The starting design was a 64-residue helical minibinder, modelled with its second and third helices against a largely helical surface of a DUF309 domain-containing protein from Chryseomicrobium.

Target sequence: MHLAKRPEFREFLYNFYVTKDYFECHEVLEDLWKEIAPRDKQHLVVGFVLLSTGLYHWRRENFAGAKRSLEKAQTLFVMNQQELEKLLNFTKLVEDVELRISLIEELKAYQPMTFQFHEQELTDYVATFPQSSVVEDSIVNRHLLRDRSEVVEARLKALAKRNKH

Starting binder sequence: SEELVKEVKDLAKRIMERTKGKDELLYDFARDIYKDAQENRGNPEALADFLEELEQYEEWVDSR

The two are predicted to dock like this:
């Protein structure tokens, strides 16, 4: 299956690069996955879902969730190395994810991510993207905060303990 | 903390029920946490981390 020609993969790229709407990234990639690799929970597309999920968690300062999701994404990327090497610079992908996991462990601020494609069609496509420095608050803050102070306190204490490692 | 394990498992199961047949990847993410919660009953830090992750998934399910 040629991901470079799939409209769903291109829609994912637009949202991943431009809107940074990682929930939409999940939605469009789930649809793609159901069509091309139903039930294959180790497919490379699931790796991109987990990458998007991890960046969502990280931007909202859920560092533990971000680390969990990015580590799972990395596992799937490594398992799918042969197919990914045809699509993009695999070494850069793995290194960029590892860097982000390290930054998350240090509780550093979220950083977006891009890919270096081998496919000229995708290189040309992403080159058409506008540069945007503004992300809508509704996209960033989809998480609905609830007044659960004891649970929130436990999470903050868990985060603080992890930071001291 | 039995209370944190129950809270994690209850939320994970609620997400699983709402996503089954609709969003199979979120179903799987929640199912993994459901299974891991019992194994982490002696680790309140891990349980709190699981709960935070699940709450963000619940928000996604709610926003649909």
């Amino acid at each position: 299956m040629h991901l470079a020609k799939r409209p769903e993969f291109r829609e994912f790229l637009y949202n991943f690069y431009v809107t940074k709407d990682y929930f939409e990234c999940h939605e469009v990639l789930e649809d793609l996955w159901k069509e091309i690799a139903p039930r294959d929970k180790q497919h490379l597309v699931v790796g991109f879902v987990l990458l998007s999920t991890g960046l969502y968690h990280w931007r909202r300062e859920n560092f533990a969730g971000a680390k969990r999701s990015l580590e799972k994404a990395q596992t799937l990327f490594v398992m799918n190395q042969q197919e990914l090497e045809k699509l993009l610079n695999f070494t850069k992908l793995v290194e960029d994810v590892e860097l982000r996991i390290s930054l998350i462990e240090e509780l550093k601020a979220y950083q977006p991510m891009t890919f270096q494609f081998h496919e000229q069609e995708l290189t040309d496509y992403v080159a058409t993207f506008p540069q945007s420095s503004v992300v809508e608050d509704s996209i960033v803050n989809r998480h609905l905060l609830r007044d659960r102070s004891e649970v929130v306190e436990a999470r903050l204490k868990a985060l603080a303990k992890r930071n001291k490692h | 903390s039995e209370e944190l394990v129950k809270e994690v498992k209850d939320l994970a199961k609620r997400i699983m029920e709402r996503t089954k047949g609709k969003d199979e990847l979120l179903y799987d993410f929640a199912r993994d946490i459901y299974k891991d919660a019992q194994e982490n009953r002696g680790n309140p830090e891990a349980l709190a981390d699981f709960l935070e992750e699940l709450e963000q998934y619940e928000e996604w399910v709610d926003s649909r």

Every structure and binding outcome described here was predicted by computation, not measured.

On binder helix 2, L25 sat among the target's E30, W33, V46 and V49, while F29 lay against target L50. On helix 3, binder Q56, Y57 and W60 covered a patch formed by the target's F23, H26, T53, Y56, H57 and R60. Salt bridges added to this packing, including those from binder D36 and E53 to target R68. Each variant was built on the template, the best design up to that point, and compared with it.

## Variant 1: L25R + E55N

The predicted binding of L25R + E55N was far weaker than the template's. Arginine 25 formed a salt bridge with target E30 but gave up leucine's contact with target W33, and N55 lost the bridge to target R155. The binder shifted, losing some helix 3 packing. A charge beside the target's valines was probably costly, though either replacement could have contributed.

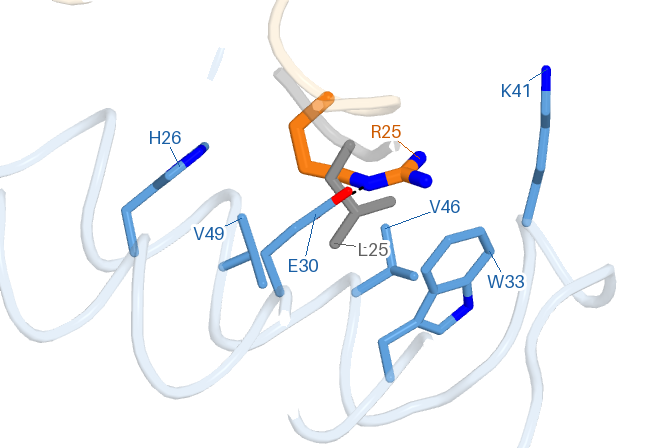
L25R near target E30, W33, V46 and V49, with the old side chain gray, the new one orange and target residues blue. Each close-up shows one of several predicted models, with close polar atoms joined by dashes; the text goes by what most predictions agree on, which may be fewer bonds.

## Variant 2: Q56H

It would seem that Q56H lowered the predicted affinity. Like glutamine, histidine lay against the target's Y56, H57 and R60 and hydrogen-bonded to H57, and it added a hydrogen bond to R60. The contacts alone did not explain the decline.

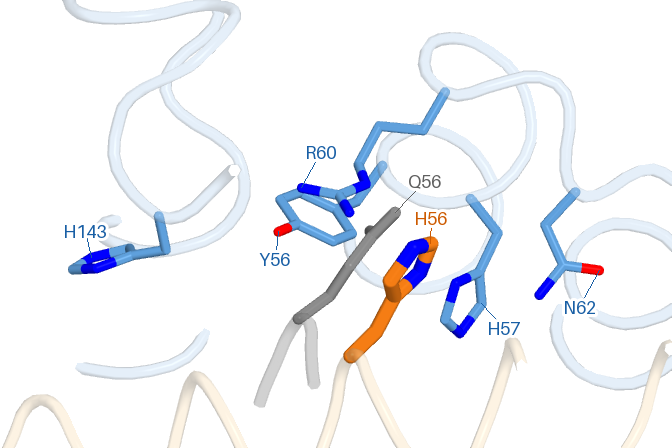
Q56H beside target Y56, H57 and R60.

## Variant 3: L26E

With L26E in place, modelled binding fell. Leucine had rested against target H26. Glutamate hydrogen-bonded to it instead, but brought a negative charge close to target E30. The binder moved, gaining salt bridges to target K34 and R39 while losing hydrogen bonds from its K22 and D23. Repulsion and lost nonpolar packing plausibly outweighed the gains.

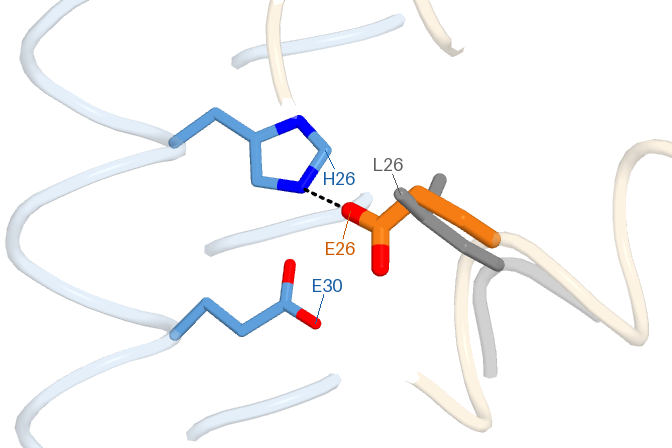
L26E near target H26 and E30, with the old binder laid onto the new pose.

## Variant 4: L25V

The predicted effect of L25V on binding was a large reduction. The complex could no longer be modelled with confidence. Valine is hydrophobic too, but it is shorter and branches next to the backbone, so it probably could not fill leucine's place among the target's W33, V46 and V49.

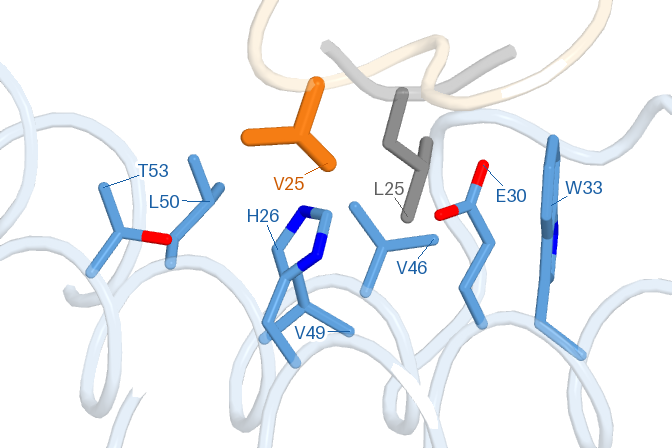
L25V with target E30, W33, V46 and V49.

## Variant 5: L51V + E53Y

For L51V + E53Y, computed binding was much weaker than the template's. Binder L51 had only grazed the target, and valine made no lasting contact. Tyrosine 53 traded the salt bridge with target R68 for packing on target T53 and H57 and a hydrogen bond to S69. The pose changed and binder Y57 lost its hold on H57, suggesting that the new ring displaced its neighbour, although neither replacement was tried alone.

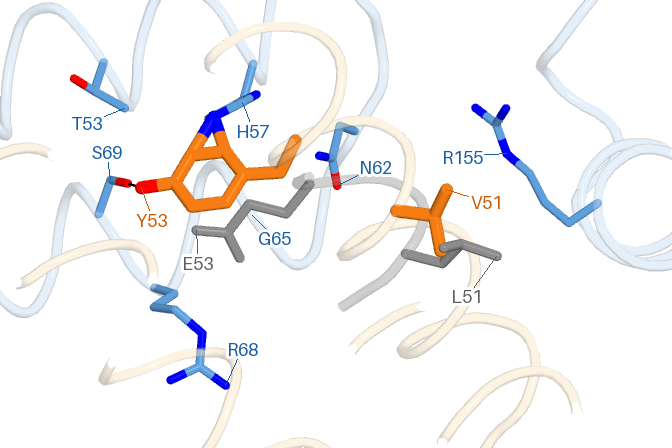
L51V + E53Y with target T53, H57, R68, S69 and R155.

## Variant 6: E59F

E59F appeared to leave the predicted affinity far lower. Glutamate had just brushed the target's Y56 and R60, and phenylalanine found no steady partner. The binder shifted, and its distant D23 and E24 lost hydrogen bonds to the target. Local contacts gave little reason for so large an effect.

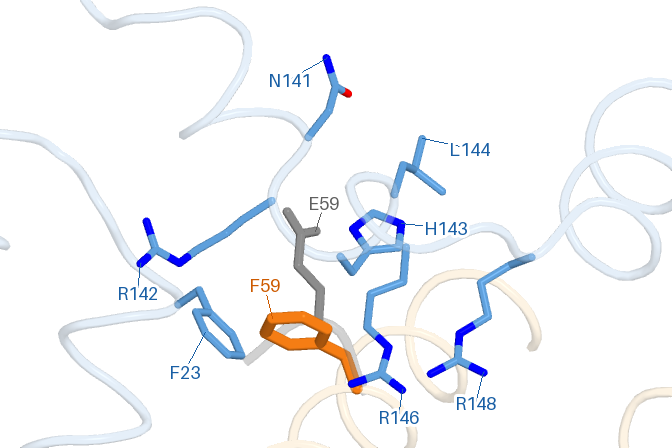
E59F with target F23, H143, R146 and R148.

## Variant 7: E24R

With E24R in place, expected binding dropped sharply, and no reliable pose emerged. Binder E24 had packed against target W33 and made a backbone hydrogen bond to target E30. Arginine could in principle keep that bond, so the trouble may have been its positive charge near the target's R39 and K41.

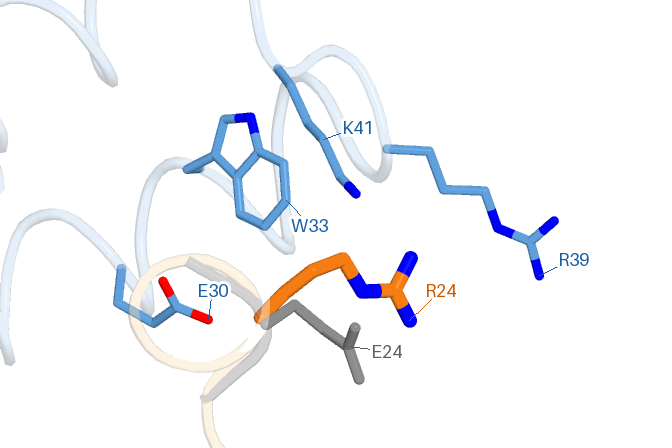
E24R near target E30, W33, R39 and K41, with the variant laid onto the earlier pose.

## Variant 8: F50K + E55L

The effect of F50K + E55L was a steep reduction in predicted binding, with the binder's placement left uncertain. F50 had lain against target R68, and E55 had paired with target R155. Lysine would put like charges together at the first site, and leucine could not form the salt bridge at the second. Either might explain the loss.

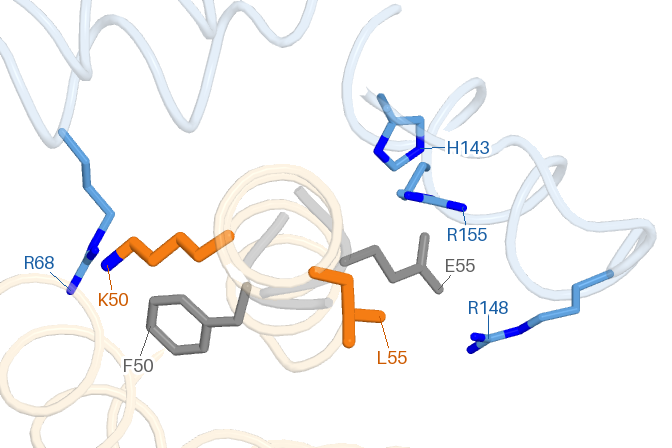
F50K + E55L near target R68 and R155, with the variant laid onto the earlier pose.

## Variant 9: L25D + Q56A

The L25D + Q56A variant was predicted to bind far more weakly than the template. It gave no trustworthy pose. Aspartate would bring a short, charged side chain to the target's hydrophobic W33, V46 and V49, close to the acidic E30. Alanine would remove most of the side chain that had covered target Y56, H57 and R60, so both helices probably suffered.

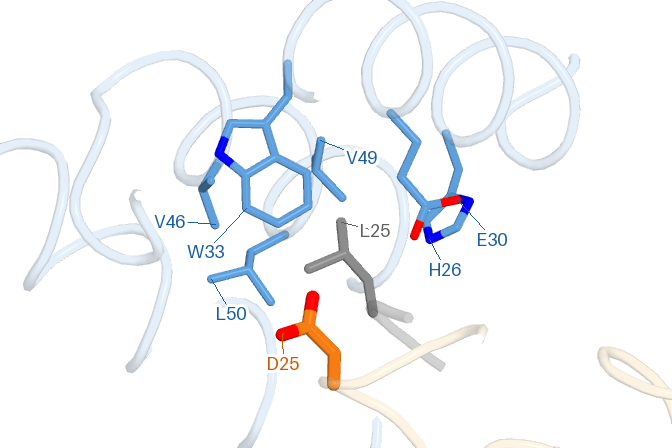
L25D with target E30, W33, V46 and V49.

## Variant 10: W60K + R64H

It would seem that W60K + R64H greatly lowered the computed affinity. Tryptophan had spanned the target's F23, H26, T53 and Y56. In a shifted pose, lysine instead formed salt bridges with target E27 and E30, while H64 kept neither arginine's packing nor its bridge to E27. The missing aromatic surface was the likelier cause, but the pair did not isolate it.

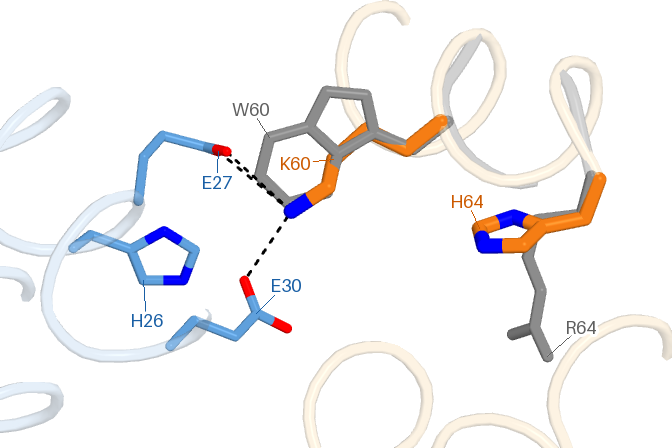
W60K + R64H near target H26, E27 and E30, with the old binder laid onto the new pose.

## Variant 11: D23N + L25A

With D23N + L25A in place, predicted binding fell a long way. Asparagine removed a negative charge near target E27 and E30, but also lost aspartate's hydrogen bond to target H26. Alanine hardly reached the residues that leucine had packed against, and some helix 3 contacts disappeared. As with valine, position 25 seemed to be underfilled.

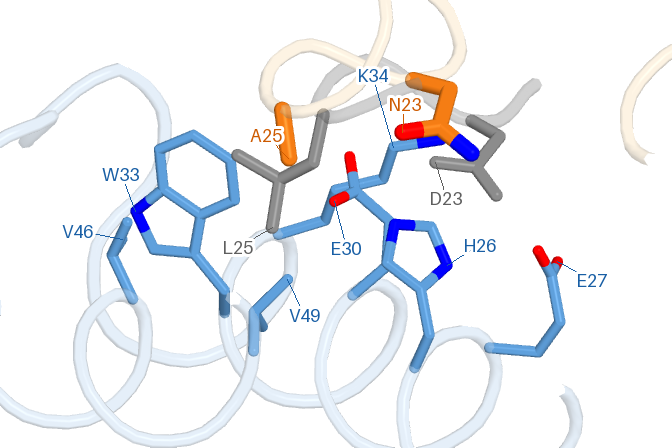
D23N + L25A with target H26, E27, E30, W33 and V49.

## Variant 12: L26A + D49A

The modelled effect of L26A + D49A on binding was a reduction. Alanine 26 lost touch with target H26, and alanine 49 only skimmed target A64, where aspartate had packed. The binder shifted, and its Q56 and Y57 lost some packing. Trimming both side chains may have loosened the fit.

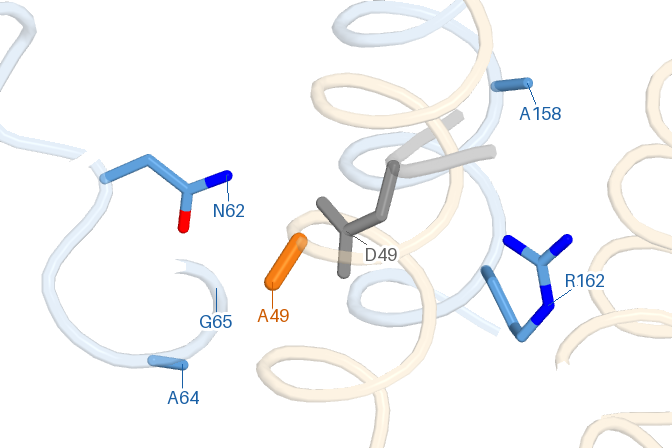
D49A near target N62, A64 and G65.

## Variant 13: Q56I

The predicted binding of Q56I was stronger than the template's. Isoleucine kept the packing on target Y56, H57 and R60 and gave up the hydrogen bond to H57. Together with the histidine result, this suggested that the site favored nonpolar contact over hydrogen bonding: rings and the stem of an arginine can both accommodate an aliphatic neighbour. This variant became the template.

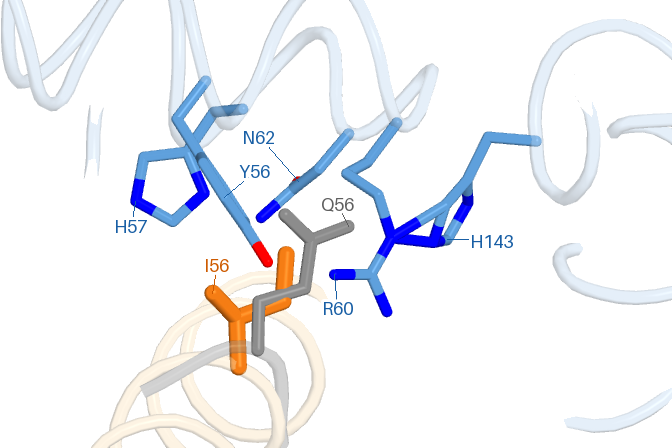
Q56I beside target Y56, H57 and R60.

## Variant 14: D49N + S63M

D49N + S63M appeared to raise the predicted affinity. Asparagine preserved the contact with target A64, without aspartate's charge. Methionine packed against target F23, which serine had scarcely reached, while binder D23 lost its packing on target H26. A flexible nonpolar chain suits an aromatic ring, but the credit could not be divided. Both replacements joined Q56I in the template.

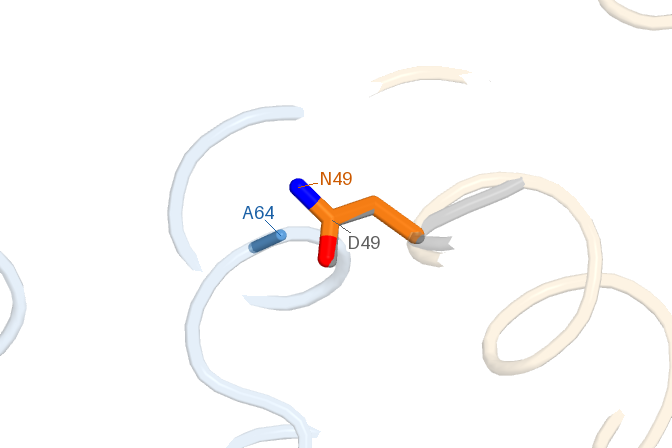
D49N beside target A64, with the old binder laid onto the new pose.

## Variant 15: E52R + R64S

With E52R + R64S in place, computed binding rose. Arginine 52 made only glancing contact with target N62, where glutamate had packed, and serine 64 gave up the salt bridge to target E27. These thinner contacts did not explain the gain, though they suggested that the bridge was dispensable. Both replacements were carried forward.

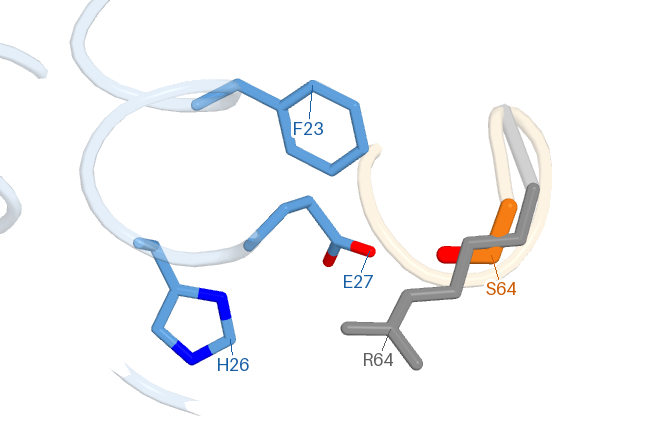
R64S near target F23, H26 and E27.

## Variant 16: I56F + Y57S

The predicted effect of I56F + Y57S was a large reduction in binding. No dependable pose was found. Serine would lack tyrosine's reach to target T53 and H57, and phenylalanine might be too bulky where isoleucine had fitted against target Y56, H57 and R60. Their separate effects remained unknown, and the template was kept.

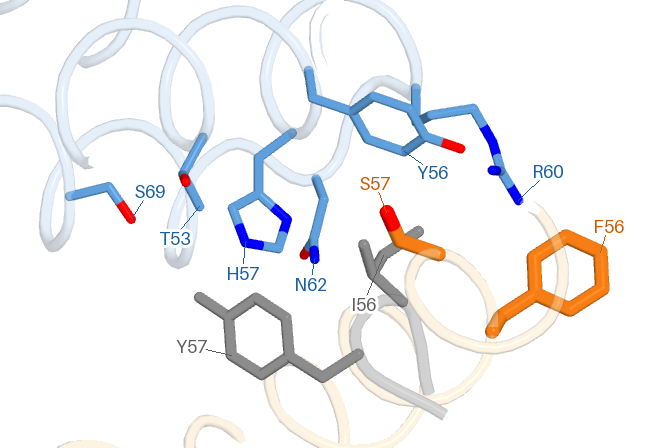
I56F + Y57S near target T53, Y56, H57 and R60, with the variant laid onto the earlier pose.

## What the target wants

The best design was variant 15, carrying D49N + E52R + Q56I + S63M + R64S. Its interface was modelled with confidence, and its predicted binding was far stronger than that of the starting design.

Final binder sequence: SEELVKEVKDLAKRIMERTKGKDELLYDFARDIYKDAQENRGNPEALANFLRELEIYEEWVDMS

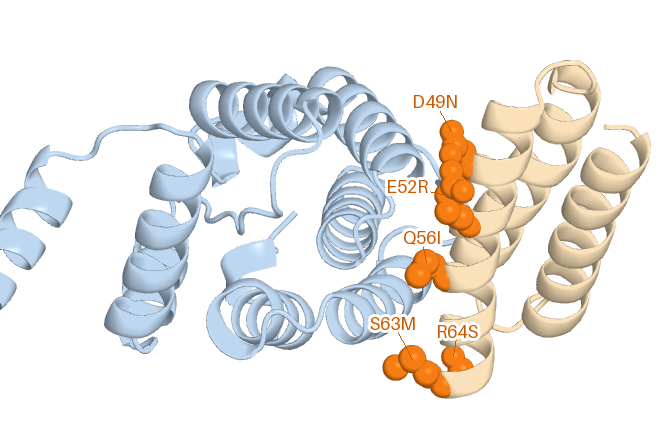
The final complex, with the target pale blue, the binder pale orange and side chains that differ from the start as orange spheres.

The predictions favored nonpolar packing from both helices. On binder helix 2, that meant leucine at 25 against target W33, V46 and V49, supported by L26 and F29. On helix 3, it meant isoleucine at 56 against target Y56, H57 and R60, and, on evidence from paired replacements, aromatic residues at 50, 57 and 60 and methionine at 63 against target F23.

Around that core, the favored design set acidic side chains against the target's basic ones: binder D28 with K41, D32 with K72, D36 and E53 with R68, and E59 with R60. Glutamate was also preferred to arginine at binder position 24.

The predictions argued against shortening or charging binder L25, placing an acid at 26 beside target E30, or putting phenylalanine at 59. They also warned against trading packing for polar contacts, since several variants gained a hydrogen bond or salt bridge and were still predicted to bind more weakly.